Mutating a minibinder against 7,8-dihydroneopterin aldolase

The target is 7,8-dihydroneopterin aldolase from Alphaproteobacteria.

Target sequence: MKTEIIIRNLRIHGYHGLKEAEKALGQIFEVDITCDMHTDVPPRDVMEDTVCYGEICDLVVSVSENEVFNLIETLAERIASAIFASFPPIQKVRVEIRKPRAPIRHIVNHVGIAIERDRHG

Starting binder sequence: NKELEKEVEELLKQVEELEKKQKELMKKGGSEEVTEMIKFRKNNVLYLREEVAPMSEASVKFYKNVIKKYRKNIKMLRALQ

This is the structural model for those sequences.
Amino acid sequence: MKTEIIIRNLRIHGYHGLKEAEKALGQIFEVDITCDMHTDVPPRDVMEDTVCYGEICDLVVSVSENEVFNLIETLAERIASAIFASFPPIQKVRVEIRKPRAPIRHIVNHVGIAIERDRHG
Amino acid sequence: NKELEKEVEELLKQVEELEKKQKELMKKGGSEEVTEMIKFRKNNVLYLREEVAPMSEASVKFYKNVIKKYRKNIKMLRALQ
């Protein structure tokens, strides 16, 4: 059976961005993550057979705190790579990162990017 | 959370004061980069105001840390004027 681990609207603070305001002052980013894994049928109801979404959140925060990127695409790719390295059962990751108050002249709710990666693709 | 709401409203008043002063300084050849930074901070304070209003206790630490960073940034921007 395919299991999807869902994290929606994780808030992180970071200095990612190309604009000097972003680099100097920072901002809150909104992050969505989905991770696909295979689960046995019937499931054994044990933690060893799954991945803790709290640990995934901790990893995302750690990536954002330990590095600064010009492009949020790069942050998203680095998050996906870290998830694959840390959680072997995960076979596919989607990462969406949004800037709810990006420094642009247009009126939007947010701007953002999403990437999707397969472990071996 | 009422206490965080008060702190965020204070931040908003402070950044609006910076904005008013910066508009006058731009008439005298002030910095466009500082103008952009003040605008960015103000927009983020407005986002923060929306975030703190409907809060659980679990969220409080994260937003207190953000408020602390924004307070420091406002002091820095005031010094750049």

All structures and outcomes described here are computed predictions, and none has been tested by experiment.

The first step puts alanine in place of Val60, a residue in the binder's third helix that makes no lasting contact with the target. The mutation is predicted to be advantageous, and the design with Ala60 becomes the baseline. Alanine does not engage the target either, so the contacts do not explain the gain.

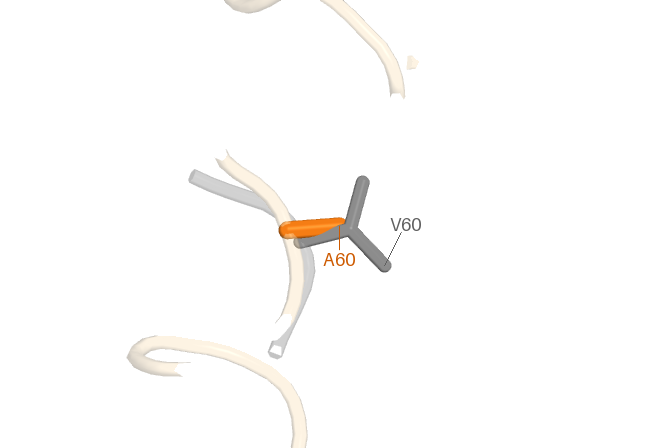
Alanine in place of binder Val60, with the old side chain gray and the new one orange; target residues, blue in close-ups, are too distant to appear here. These views use one predicted model apiece and draw its polar contacts as dashes; only those that persist from model to model count as bonds in the text.

The next step tries valine in place of Tyr47, in the binder's second helix. The tyrosine lies against the target's Ile28, Pro100 and Arg101 and forms a hydrogen bond with its Glu30. The variant is a much poorer predicted binder, and the baseline stands. Valine still touches Pro100 and Arg101 but loses Ile28 and Glu30, probably because it is short and has no hydroxyl group.

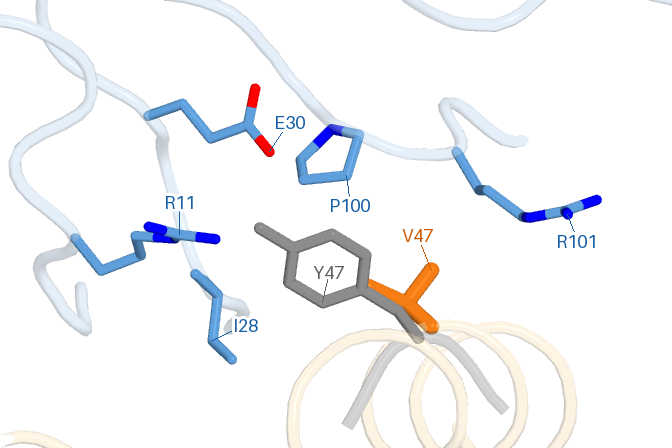
Valine in place of binder Tyr47, with target Arg11, Ile28, Glu30, Pro100 and Arg101.

In the third helix, asparagine is put in place of binder Val66, which rests on the target's Ile28. By the model, this design is less likely to bind, so valine stays. Asparagine also meets Ile28, and binder Tyr47 now packs against target Glu30. A polar amide is presumably a worse partner than valine for the hydrocarbon side chain of isoleucine.

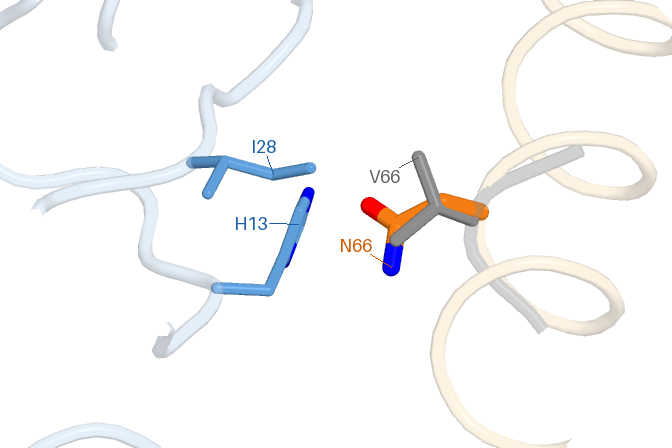
Asparagine in place of binder Val66, beside target His13 and Ile28.

Arginine in place of binder Tyr47 again replaces the side chain that spans target Ile28, Glu30, Pro100 and Arg101. This is predicted to be severely damaging and is not kept. Arginine forms a salt bridge with Glu30 and packs against Pro100 and Arg101, but the Ile28 contact disappears, and binder Phe40 loses target Pro103. The new charge pair apparently cannot make up for the ring, and a positive charge next to Arg101 may add to the cost.

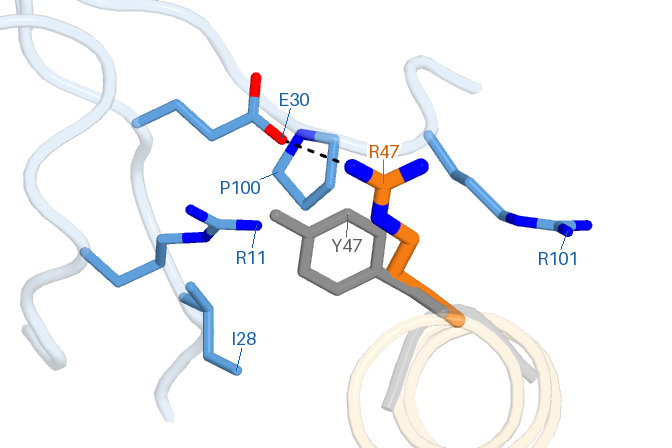
Arginine in place of binder Tyr47, among target Arg11, Ile28, Glu30, Pro100 and Arg101.

With tryptophan in place of binder Tyr47, a different ring faces target Ile28, Pro100 and Arg101 and the tyrosine's hydrogen bond partner, Glu30. The result is a poorer predicted binder, and tyrosine remains. Tryptophan preserves the packing but not the hydrogen bond. Its loss is smaller than that of valine or arginine, which suggests that aromatic packing helps, while the hydroxyl or the exact size of tyrosine adds something more.

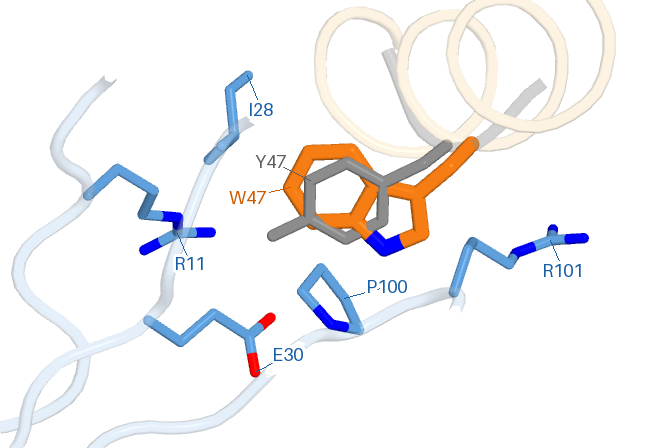
Tryptophan in place of binder Tyr47, with target Arg11, Ile28, Glu30, Pro100 and Arg101.

The following step combines lysine in place of Arg41 with serine in place of Glu50, both in the binder's second helix. Arg41 leans on target Leu25 and hydrogen bonds to the backbone of Leu25 and Gly26, while Glu50 forms a salt bridge with target Arg101. The pair is predicted to be tolerated, with no gain to change the baseline. Lysine keeps the Leu25 packing and the bond to Gly26, and binder Phe40 gains contact with Gly26 too. Serine has no regular partner on the target. It seems that lysine can do much of arginine's job and that the salt bridge is dispensable, although neither mutation is tested alone.

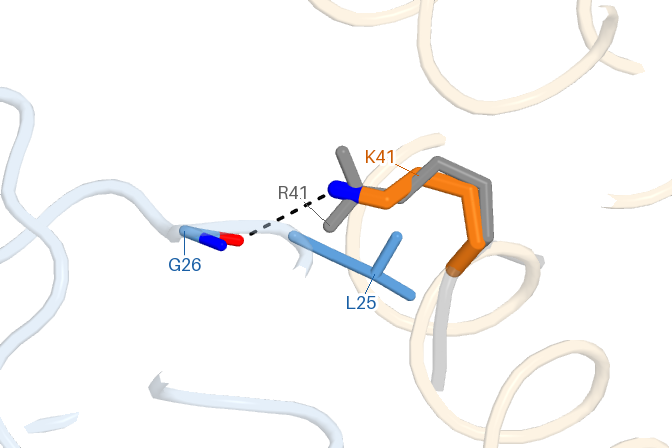
Lysine in place of binder Arg41, next to target Leu25 and Gly26.

Another paired step in that helix puts tyrosine in place of Phe40 and asparagine in place of Tyr47. Phe40 nestles among target Ala21, Glu22, Leu25, Gln27 and Pro103, and Tyr47 meets target Ile28, Glu30, Pro100 and Arg101. The model makes this variant far less likely to bind, and both mutations are dropped. The new tyrosine lacks the Gln27 and Pro103 contacts, and asparagine touches only Arg101, to which it hydrogen bonds. Reduced packing at either site could be responsible.

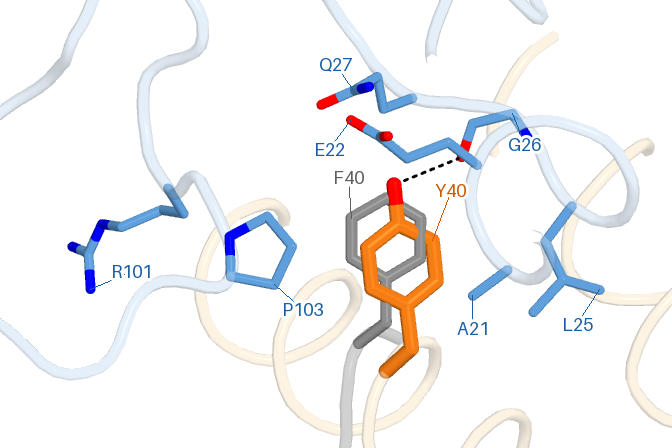
Tyrosine in place of binder Phe40, with target residues including Ala21, Glu22, Leu25, Gln27 and Pro103.

Next comes glutamine in place of Glu51, a residue of the binder's second helix that forms a salt bridge with target Arg11 but sits near the negative charge of target Glu30. Predicted binding is essentially unchanged, and the baseline keeps glutamate. Glutamine hydrogen bonds to Arg11, so the weaker attraction may be balanced by relief from the repulsion.

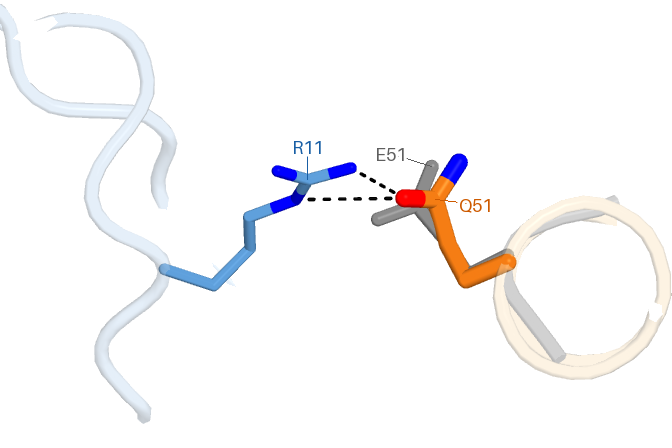
Glutamine in place of binder Glu51, beside target Arg11.

Glutamate is then tried in place of Asn44, in the same helix, where asparagine only grazes target Gly26, Gln27 and Arg101. The mutation is predicted to be neutral and is not carried forward. Glutamate packs against Gln27 and hydrogen bonds to the backbone of target Ile28. Binder Val66 and Tyr70 gain contact with target His13, while binder Arg41 stops packing against target Leu25. These changes may offset one another, and added contacts need not make a better design.

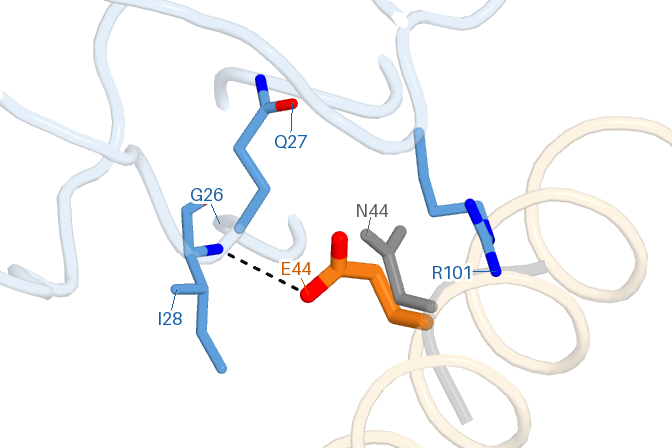
Glutamate in place of binder Asn44, with target Gly26, Gln27, Ile28 and Arg101.

The binder next receives serine in place of Asn43 and aspartate in place of Ser56. Asn43, in the second helix, lies against target Arg101 and makes a backbone hydrogen bond to it, whereas Ser56 is in a loop and has no stable target contact. This design is a much better predicted binder and becomes the baseline, carrying Ser43, Asp56 and Ala60. Serine keeps the backbone bond and exchanges the packing for a further hydrogen bond to Arg101. That bond may help to position the arginine, and Asp56, which does not engage the target, might steady the loop. The step does not separate their contributions.

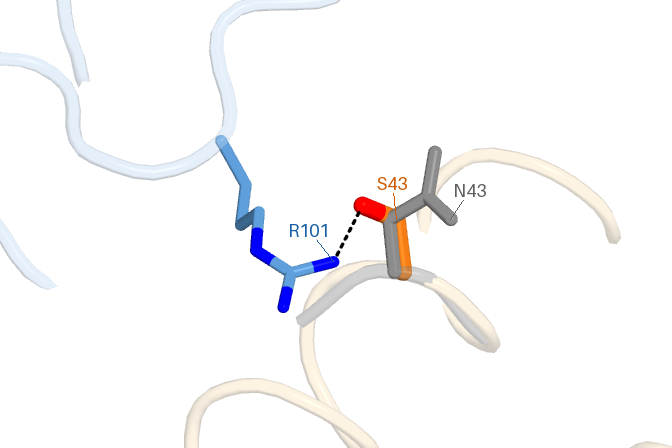
Serine in place of binder Asn43, next to target Arg101.

Glutamine in place of Glu7 removes a charge from the binder's first helix, at a position without persistent target contacts. By the model, binding is about as likely as before, and the baseline stays. Glutamine also finds no partner on the target, consistent with a position that matters little to the interface.

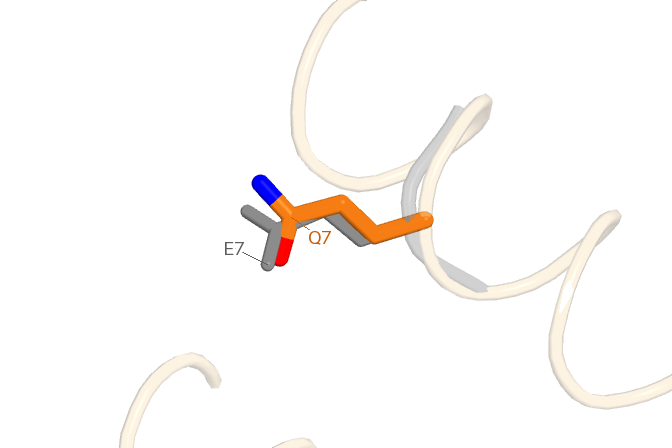
Glutamine in place of binder Glu7, with no target residue near enough to draw.

The next step pairs threonine in place of binder Phe40 with serine in place of binder Tyr70. Phe40 covers target Ala21, Glu22, Leu25, Gln27 and Pro103, while Tyr70, in the third helix, only brushes target His13, Gln27 and Ile28. The combination is predicted to be highly damaging and is discarded. The model cannot place this binder on the target with confidence, so no new contacts can be described. Losing the broad packing of Phe40 is a plausible cause, but Tyr70 could also matter, perhaps by supporting the binder's fold.

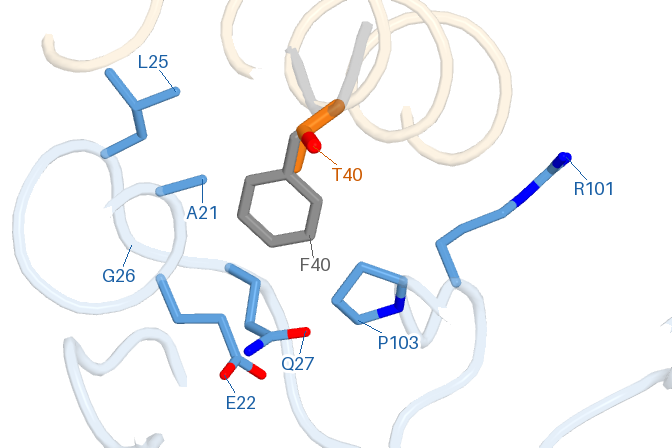
Threonine in place of binder Phe40, with target residues including Ala21, Glu22, Leu25, Gln27 and Pro103.

Tyrosine in place of binder Glu51 replaces the carboxylate that pairs with target Arg11 near target Glu30. A poorer predicted binder results, and glutamate is retained. The tyrosine only skims Glu30 and does not hold Arg11, although binder Tyr63 gains a hydrogen bond to that arginine. Since glutamine is tolerated, position 51 seems to need a polar link to Arg11 more than a charge.

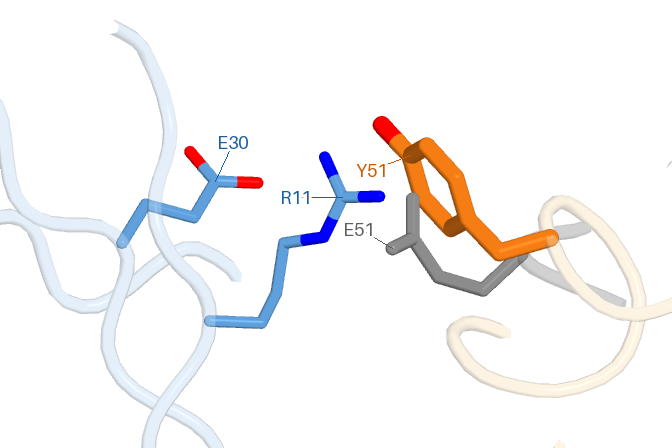
Tyrosine in place of binder Glu51, with target Arg11 and Glu30.

Glutamine is now put in place of binder Tyr47, which still packs against target Ile28, Pro100 and Arg101 and bonds to target Glu30. The variant is far less likely to bind, by the model, and is set aside. Like valine, glutamine retains only Pro100 and Arg101. A flexible amide apparently reproduces neither the shape of the ring nor the placement of its hydroxyl.

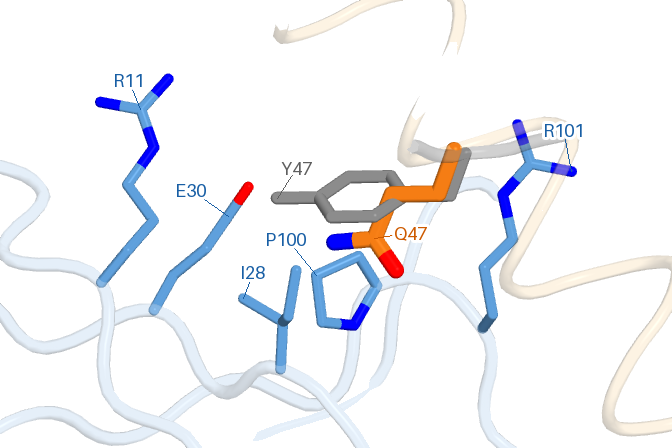
Glutamine in place of binder Tyr47, among target Arg11, Ile28, Glu30, Pro100 and Arg101.

Aspartate in place of binder Glu51 shortens the side chain that forms a salt bridge with target Arg11 and lies close to target Glu30. The mutation is predicted to be tolerated without benefit, leaving the baseline as it is. Aspartate keeps the salt bridge without the close approach to Glu30, and binder Tyr47 gains packing against Glu30. This supports the inference that the link to Arg11 matters more than side chain length.

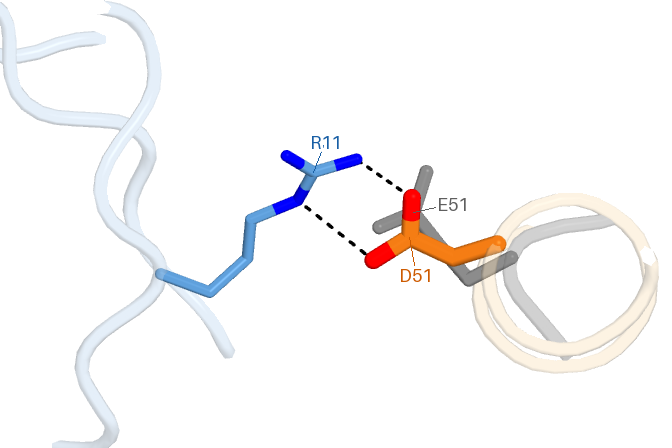
Aspartate in place of binder Glu51, beside target Arg11.

Near the end of the binder's second helix, valine is put in place of Pro54, which has no sustained contact with the target. The change is predicted to be advantageous, and Val54 joins the baseline. Valine makes no such contact either, so the interface offers no direct explanation. Proline lacks the backbone amide hydrogen used in helical hydrogen bonds, and replacing it may make the helix more regular.

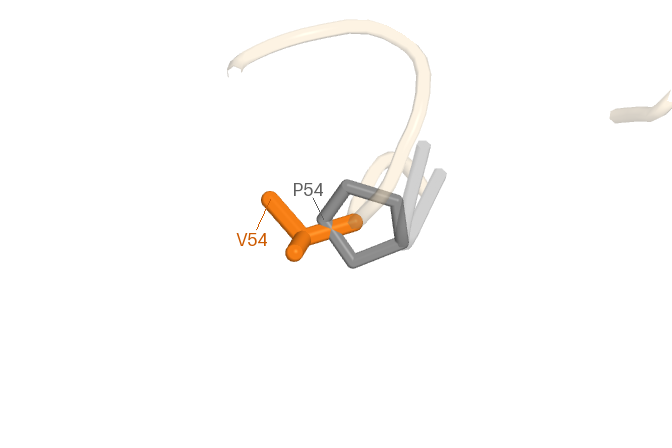
Valine in place of binder Pro54, with no target residue close enough to show.

Aspartate in place of binder Tyr47 brings a negative charge to the site where tyrosine meets target Ile28, Glu30, Pro100 and Arg101. This is a poorer predicted binder, and tyrosine stays. Aspartate contacts only Arg101, through packing and a salt bridge. Meanwhile binder Glu50 loses its own bridge to Arg101, and binder Phe40 loses target Pro103. The new charge pair may explain why the loss is milder than with valine or glutamine, though the baselines differ.

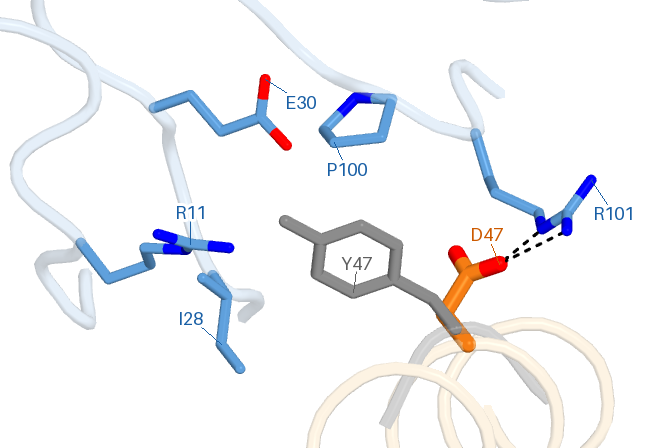
Aspartate in place of binder Tyr47, with target Arg11, Ile28, Glu30, Pro100 and Arg101.

Leucine is tried in place of binder Arg41, which rests on target Leu25 and hydrogen bonds to the backbone of Leu25 and Gly26. The mutation is predicted to be very damaging and is not adopted. Leucine has no lasting hold on the target, and the salt bridge from binder Glu50 to target Arg101 also goes. Taken with the earlier tolerance of lysine, this suggests that the position needs a long side chain able to donate hydrogen bonds to backbone carbonyls.

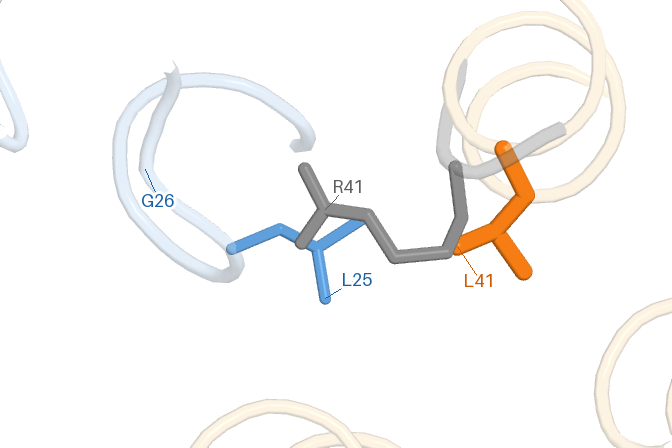
Leucine in place of binder Arg41, next to target Leu25 and Gly26.

In the binder's third helix, arginine is put in place of Phe62, whose ring lies on target Arg11, Ile12 and Ile28. By the model, the variant is much less likely to bind, and phenylalanine is kept. Arginine leaves that patch and makes only glancing contact with target Asp58. Binder Val66 also loses Ile28, although binder Ser43 and Tyr47 gain packing against target Arg101 and Glu30, respectively. A positive side chain is probably ill suited to a partly nonpolar patch bordered by Arg11.

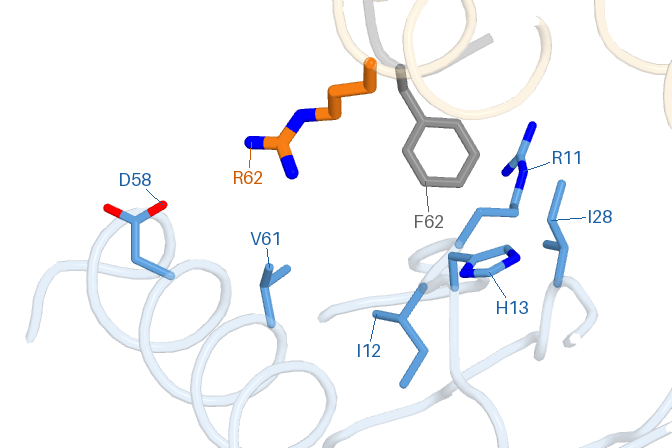
Arginine in place of binder Phe62, with target Arg11, Ile12, His13, Ile28, Asp58 and Val61.

The best design overall has serine in place of Asn43, valine in place of Pro54, aspartate in place of Ser56 and alanine in place of Val60. It is a far better predicted binder than the starting design, and its interface is modelled with confidence.

Final binder sequence: NKELEKEVEELLKQVEELEKKQKELMKKGGSEEVTEMIKFRKSNVLYLREEVAVMDEASAKFYKNVIKKYRKNIKMLRALQ

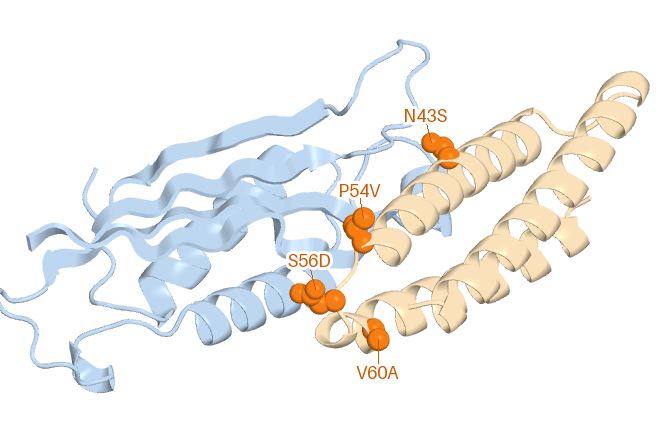
The whole final complex, with the target pale blue, the binder pale orange and the side chains that differ from the start as orange spheres.

Against this target, the predictions favor an interface carried by the binder's second and third helices. Binder position 47 does best with tyrosine, which packs against target Ile28, Pro100 and Arg101 while bonding to Glu30; every replacement tried fares worse. Binder Phe62 and Val66 supply nonpolar contact around target Ile28. Phenylalanine also appears preferable at binder position 40, between target Leu25 and Pro103, although that evidence comes only from paired mutations.

Around these residues, the predictions favor a long hydrogen bond donor at binder position 41, arginine or probably lysine, for the target backbone near Gly26. Binder position 51 accepts glutamate, aspartate or glutamine as a partner for target Arg11, while the salt bridge from binder Glu50 seems optional. The predicted gains come from Ser43, which bonds to target Arg101, together with Asp56, and from Val54 and Ala60, so binder positions outside the contact surface deserve attention too. The changes to avoid in the binder, by the model, are replacing Tyr47, removing the rings of Phe40 and Tyr70 together, and placing leucine at 41, tyrosine at 51, arginine at 62 or asparagine at 66.